User: The target is a T9SS type A sorting domain-containing protein from Rhodothermus marinus.

Target sequence: METLVYARIGTKSYGTPTSLAVETKGMSGRAGIVDVWPHPVRSGVRVSYVVERAGAVALLLYDVLGRQVRQVEEGFQGPGRHLAQLWVADLPAGVYLLRLIVGGQVLDDRPLVVLR

Starting minibinder: MSSIPRLFLREFREFLEEHADEFRNRDDLRIAFVRFMESFFRRNGIRFRFRTEDWREMYEEFEEIADEFLRRKRNR

Predicted complex (target, then binder):
């Protein structure tokens, strides 16, 4: 796993567009958040993510103070692409951090803009 | 020790100055911040990973940048 992290840091961006990523999903092969929409978001947001190793999946949302304001348990998920939804209509407008956890490990983070 | 977050913020400031006419309010700046960050990490082949403290510091710096930008845009 450390070798993969090192290679990612040292590897140039491939520039593959997100819409094309569905076809190239197996080529990239990396766990993480693939897409988040709508963005910016007013009420409900969809999150597409990839799991490489099966495990319990959770999506967390943090405010700018680092406080957890949302948690969605997706349960045990096998390898592959998955879709989740979060409701944010009751949150103040601002920037939040979306975090993907699989098997107790943080796999990816994404900033998220919530509008009124 | 200020590696990636400091470089990002410097490039973001330059981006805002170069494209100042494109941004009118704080929501525009929030969207720009997030989209520029996603582009920055993609260009550098880096997965987005933040400790909570680093996230807070980075966002505090963004708020300062936004305050100054909007102040100058209002003009005295």
């Amino acid at each position: 796993m450390e070798t993969l992290v090192y290679a990612r840091i040292g590897t140039k961006s491939y520039g593959t567009p997100t819409s094309l990523a569905v076809e190239t999903k197996g080529m990239s092969g990396r766990a993480g958040i693939v897409d988040v929409w709508p963005h910016p978001v007013r009420s409900g947001v969809r999150v597409s993510y990839v799991v490489e190793r099966a495990g319990a999946v959770a999506l967390l949302l943090y405010d700018v103070l680092g406080r957890q304001v949302r948690q969605v348990e997706e349960g045990f998920q096998g390898p592959g692409r998955h879709l989740a939804q979060l409701w944010v209509a009751d949150l103040p407008a601002g920037v939040y951090l979306l975090r993907l956890i699989v098997g107790g490990q943080v796999l990816d983070d994404r900033p998220l803009v919530v509008l009124r | 020790m200020s590696s990636i977050p400091r470089l990002f913020l410097r490039e973001f400031r330059e981006f805002l100055e170069e494209h100042a006419d494109e941004f009118r309010n704080r929501d525009d700046l929030r969207i720009a911040f997030v989209r520029f960050m996603e582009s920055f990490f993609r260009r550098n082949g880096i997965r987005f990973r933040f400790r909570t403290e680093d996230w807070r510091e980075m966002y505090e710096e963004f708020e300062e940048i936004a305050d100054e930008f909007l102040r100058r845009k209002r003009n005295r």

Reply: Every structure and outcome here comes from computational prediction, and none has been measured.

User: Round 1 makes V34F/R42S/R43N in the binder's second helix. V34 rests against target H39, P111 and V113, while neither arginine has a lasting contact. What happens?

Reply: The variant is predicted to bind far more weakly, with no reliable placement on the target. Phenylalanine may be too bulky for the space at 34, though the other substitutions could contribute. The starting design remains the reference.

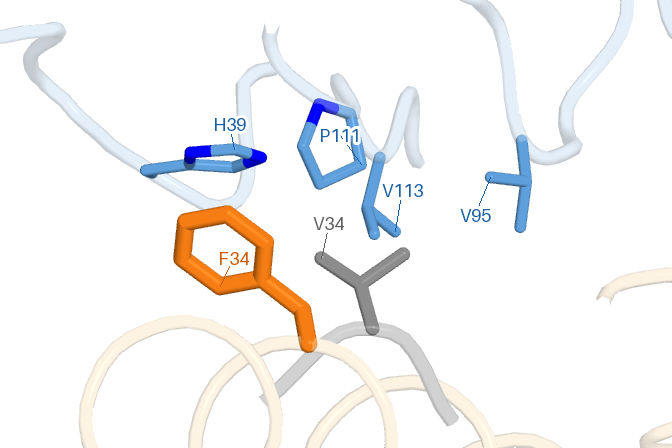
V34F near target H39, P111 and V113, with the old side chain gray, the new one orange and target residues blue. Dashes in these pictures mark polar contacts in a single prediction; the description keeps to bonds found in a majority of the models.

User: Round 2 tries R43Y/F50Y/Y59D. R43 is free. F50, in the binder's loop, touches target L97 and forms backbone hydrogen bonds with R99 and D109. Y59, in the third helix, meets target V64 and V95.

Reply: It comes out far behind in the prediction, without a dependable complex. A hydroxyl at 50 and a charge at 59 plausibly suit these hydrophobic surfaces poorly.

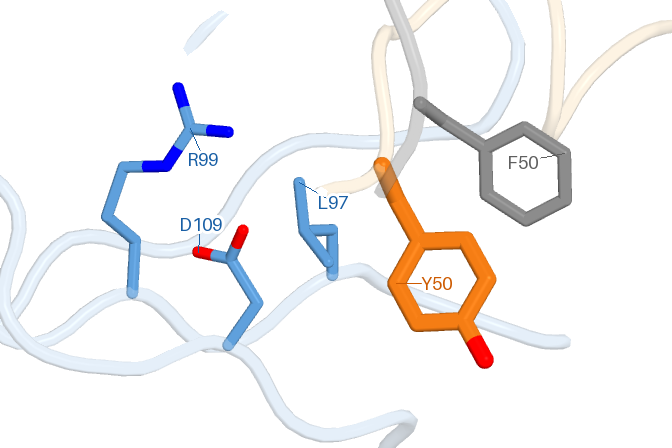
F50Y beside target L97, R99 and D109.

User: What about R35F/W55Y in round 3? R35 hydrogen-bonds to the backbone of target H39, and W55 lies across target V95, L97 and P111.

Reply: Predicted binding is much weaker, and the binder's position is uncertain. Phenylalanine cannot make arginine's hydrogen bond, and tyrosine offers less hydrophobic surface than tryptophan, so either could matter.

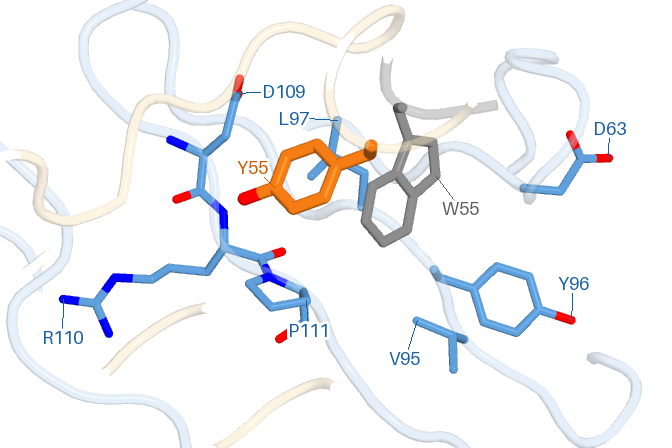
W55Y, laid onto the earlier design's pose, near target V95, L97 and P111.

User: Round 4 puts G45F/R47W in the loop. G45 grazes target T11, and R47 forms a salt bridge with target D108.

Reply: This falls plainly behind in the prediction, with no trustworthy arrangement. Losing the charge pair may hurt, as may replacing a flexible glycine.

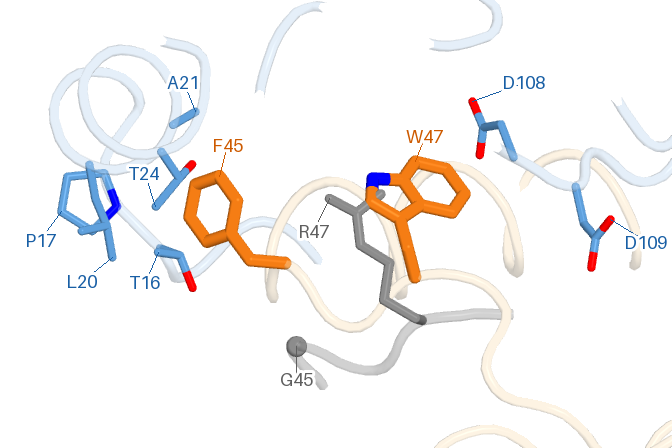
G45F/R47W with target T16, P17, D108 and D109.

User: Round 5 is V34A/R49T. V34 contacts target H39, P111 and V113, while R49 only brushes target V106, L107 and D109.

Reply: The pair is predicted to bind more tightly and becomes the reference. A34 touches just P111, and T49 settles against target V106, D108 and D109. As the binder moves, its F33 reaches target V95 and its W55 hydrogen-bonds to the backbone of target D63, although its F48 leaves target R110 and P111. Alanine may let the helix sit closer, while threonine suits an extended backbone alongside a strand.

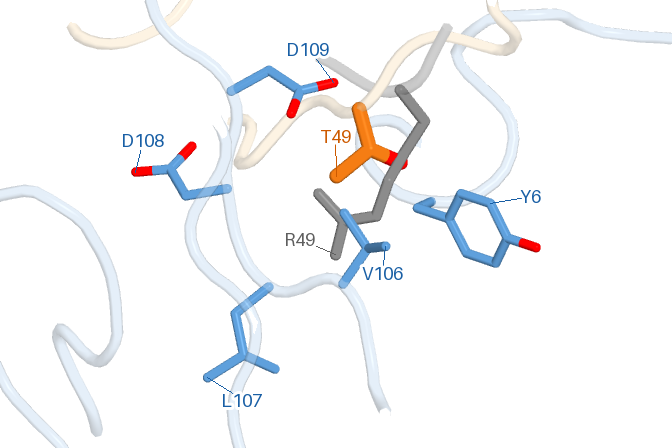
R49T beside target V106, D108 and D109.

User: Round 6 tests D27S/F41W/F50Y. D27 skims target L115, F41 has no regular partner, and F50 lies against target L97 and D109, keeping its backbone bonds.

Reply: The variant is predicted to bind far more weakly and cannot be placed reliably. Both variants with Y50 have fared badly, which casts suspicion on the hydroxyl without isolating it.

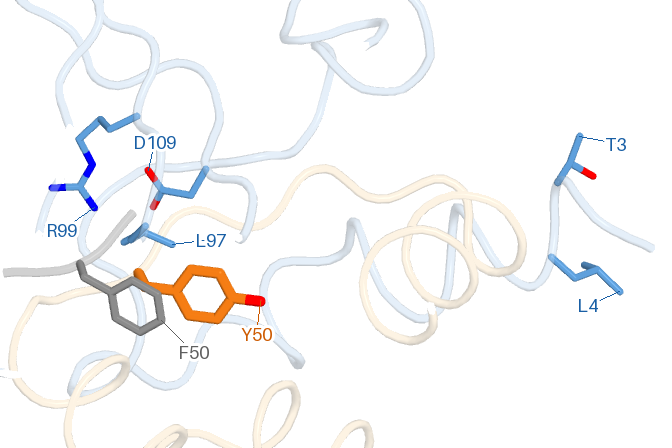
F50Y near target L97, R99 and D109.

User: In round 7, E38M/T52I? E38 has a salt bridge with target R110 and touches P111, and T52 meets target G66.

Reply: It comes out ahead in the prediction and is the new reference. In an adjusted pose, M38 keeps P111 without the salt bridge, and I52 reaches target Y62 as well as G66. Added hydrophobic contact probably outweighs an exposed charge pair.

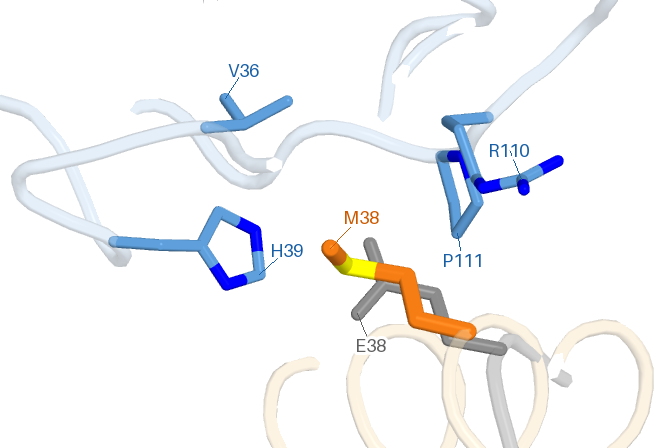
E38M beside target R110 and P111.

User: Round 8 brings R30M/F48L/F50L. R30 touches target V95, F48 hardly reaches target D108 and D109, and F50 still sits on target L97 and D109.

Reply: This is predicted to bind far more tightly, and all three carry forward. M30 covers target G94, V95 and V113. L48 rests against target D109 and pairs with it backbone to backbone, while L50 keeps L97 and the backbone bonds to target R99 and D109. Binder R35 loses its hydrogen bond. Methionine likely suits the valine patch, and smaller leucines may let the loop align with the target's strand.

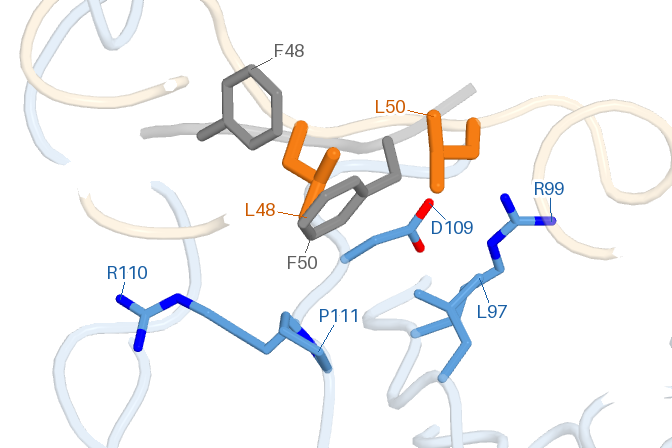
F48L/F50L along target L97, R99 and D109.

User: Round 9 is A34G/M38G/L48M. A34 touches target P111, M38 lies over target R110 and P111, and L48 pairs with target D109.

Reply: Predicted binding is weaker. M48 keeps the pairing and adds a backbone bond to target D108, but the glycines scarcely reach P111. They remove contact surface and probably loosen the helix.

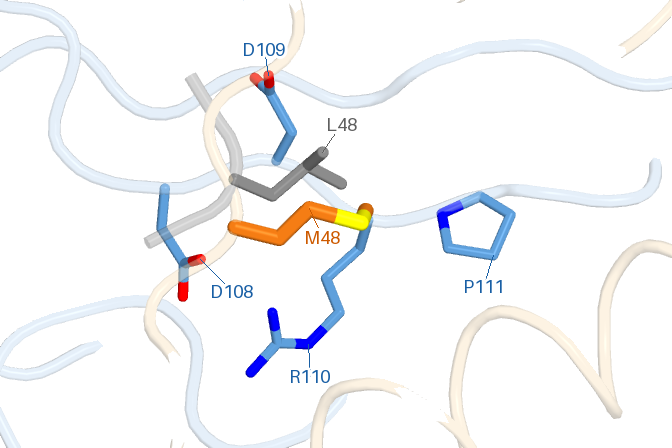
L48M near target D108 and D109.

User: And A34S/Y59W in round 10? A34 sits on target P111, and Y59 on target V64 and V95.

Reply: The prediction puts it far behind. W59 keeps both valines, but S34 makes only faint contact, and the displaced binder loses its F33 contact with target V95. Serine may be too polar here, or tryptophan too large.

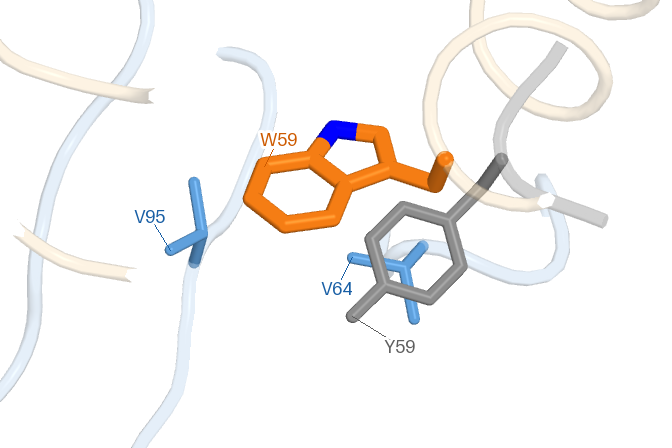
Y59W against target V64 and V95.

User: Round 11 makes D27Q/I31L/R56M. D27 meets target L115, I31 target P40, and R56 target L65 and G66.

Reply: It comes out about level in the prediction, so the reference stays. All those contacts survive, and L31 adds target V113. These positions seem to accept other side chains offering similar contact.

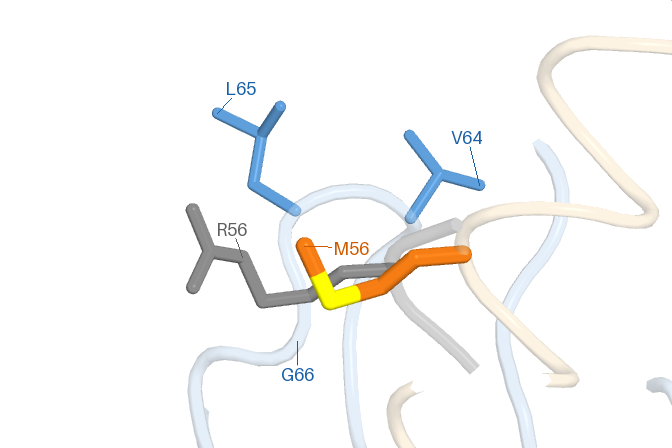
R56M beside target L65 and G66.

User: Round 12 tries L50I/I52S. L50 touches target L97 and bonds through its backbone to R99 and D109, while I52 covers target Y62 and G66.

Reply: The pair is predicted to bind much more weakly. I50 retains leucine's contacts, but S52 loses both partners and the binder repositions. Uncovering Y62 is a likely cost, though isoleucine's branching at 50 could also matter.

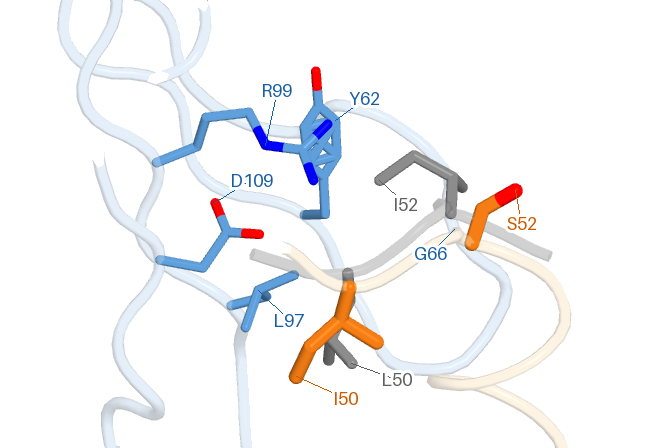
L50I/I52S near target Y62, G66 and L97.

User: Round 13 changes the same residues, with the same contacts, through L50N/I52T.

Reply: This lands plainly behind in the prediction. N50 only grazes target D109, T52 has no stable partner, and binder L48 loses its backbone pairing. Both sites appear to prefer hydrophobic side chains.

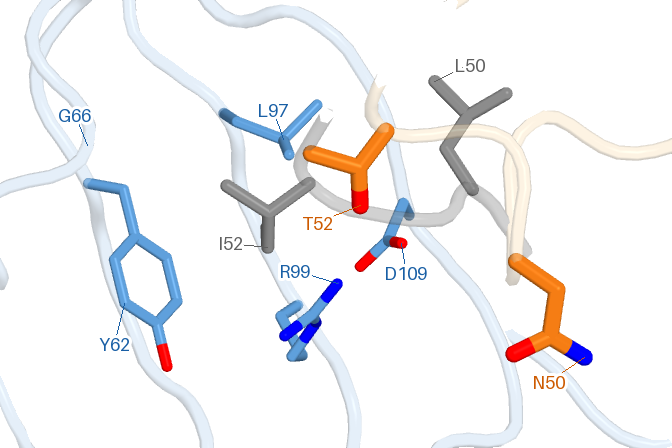
L50N/I52T near target Y62, L97 and D109.

User: Round 14 is M30F/M38L/Y59V. M30 covers target G94, V95 and V113, M38 target R110 and P111, and Y59 target V64 and V95.

Reply: Binding is predicted to be far weaker. F30 and L38 keep the same partners, while V59 keeps only V64 and the binder shifts. These modest contact changes do not explain so large a drop.

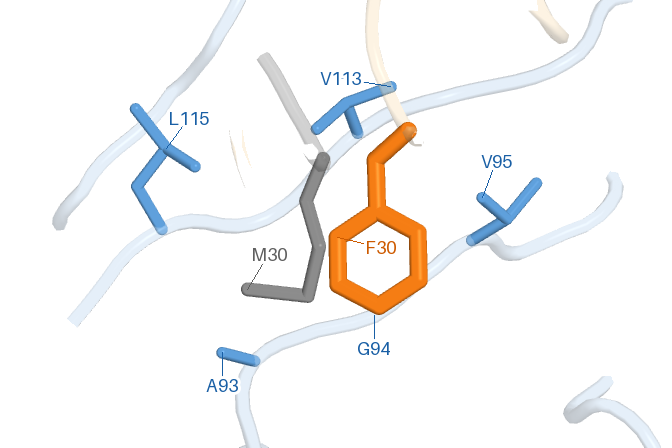
M30F over target G94, V95 and V113.

User: What does R43Q/L50K do in round 15? R43 has no consistent contact, and L50 lies on target L97.

Reply: It comes out far behind in the prediction. In the altered complex, Q43 brushes target G15 and P17, K50 just reaches target R99, and the loop's backbone bonds to target D109 disappear. Lysine probably fits poorly between hydrophobic L97 and positive R99.

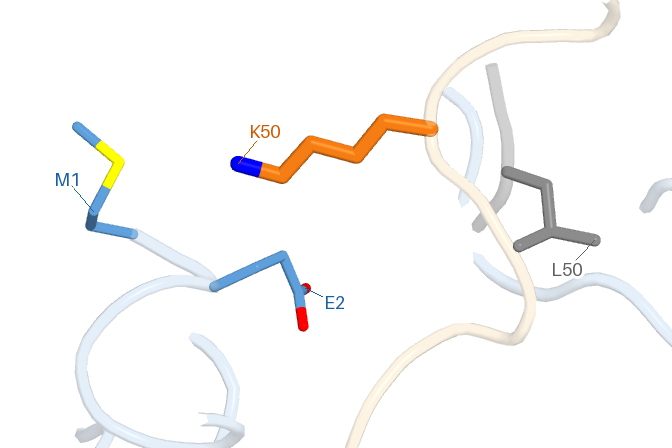
L50K, with the old binder laid onto the new pose, near target M1 and E2.

User: Round 16 tests R47S/I52W. R47 hydrogen-bonds to the backbones of target A31 and L107 and touches D108, while I52 meets target Y62 and G66.

Reply: The variant is predicted to bind far more weakly. S47 loses its contacts. W52 adds target L97, but binder W55 loses target D63 and Y96. Serine is probably too short, and the added tryptophan may crowd W55.

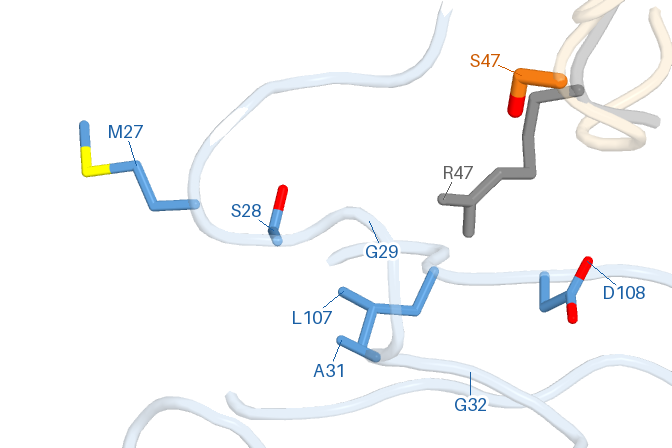
R47S near target A31, L107 and D108.

User: Round 17 makes I46R/R47Q. I46 has no regular partner, and R47 reaches target A31, L107 and D108.

Reply: Predicted binding is essentially unchanged, and the reference stands. R46 stays free, while Q47 keeps the A31 hydrogen bond and the D108 contact. Reach and hydrogen bonding may matter more than charge at 47, although R46 could compensate.

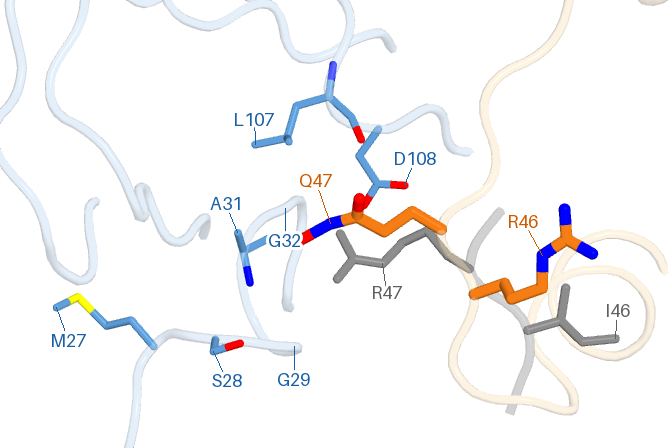
I46R/R47Q near target A31, L107 and D108.

User: Round 18 is R35N/M38I/Y59A. R35 skims target H39 and P40, M38 lies over target R110 and P111, and Y59 touches target V64 and V95.

Reply: It is predicted to bind more tightly and becomes the reference. N35 is free, I38 keeps both partners, and A59 keeps V64. Binder E60 now meets target L65, and binder F62 meets target V95. Alanine may let the third helix settle closer. V59 belonged to a much poorer variant, so shrinking this residue is no guarantee.

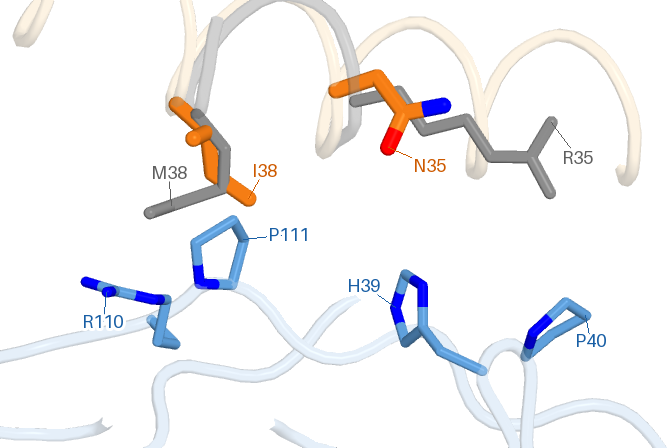
R35N/M38I near target H39, P40, R110 and P111.

User: Round 19 tries F33L/R47N/L50H. F33 touches target V95, R47 bonds to target A31 and forms a salt bridge with D108, and L50 rests on target L97.

Reply: This ends far behind in the prediction, without a reliable complex. Shorter side chains at 33 and 47 may miss their partners, and histidine may be too polar for 50.

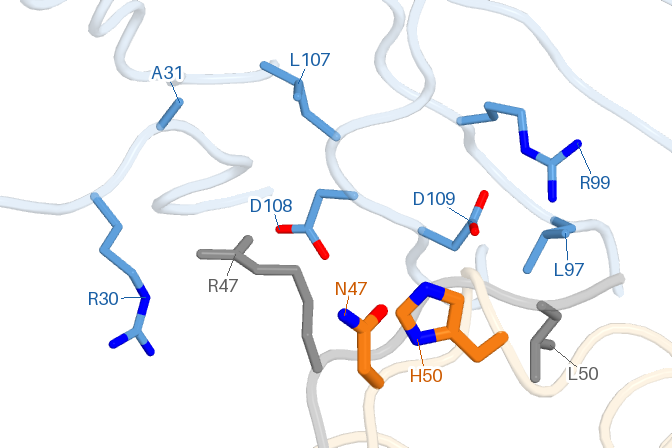
R47N/L50H near target A31, L97 and D108.

User: Which design is best overall, and what does this target want?

Reply: The round 18 design, carrying R30M/V34A/R35N/E38I/F48L/R49T/F50L/T52I/Y59A, is predicted to bind far more tightly than the start, with a confidently modelled interface.

Final sequence: MSSIPRLFLREFREFLEEHADEFRNRDDLMIAFANFMISFFRRNGIRLTLRIEDWREMAEEFEEIADEFLRRKRNR

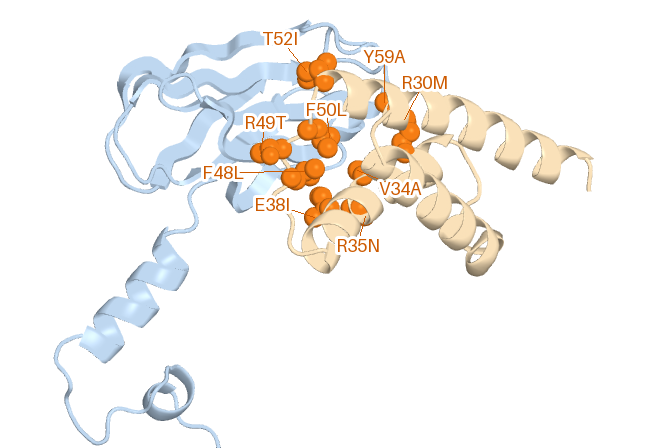
The final complex, with the target pale blue, the binder pale orange and side chains that differ from the start as orange spheres.

The predictions favor hydrophobic coverage of the target's strands, joined to backbone pairing. In the binder's second helix, M30 and F33 cover target V95, while small A34, M37 and I38 surround target P111. In the loop, L48 and L50 bond through their backbones to target D109, with L50 against target L97 and T49 against target V106. Position 47 suits a long hydrogen-bond donor, arginine or glutamine, reaching target A31 and D108.

In the third helix, the predictions favor a medium hydrophobic residue at 52 against target Y62, tryptophan at 55 over target V95, Y96 and L97, and alanine at 59 beside target V64, with F62 reaching V95.

They disfavor polar or charged side chains at 50, small polar ones or tryptophan at 52, short ones at 47, and glycine, serine or phenylalanine at 34. Because every round combines substitutions, each preference remains an inference.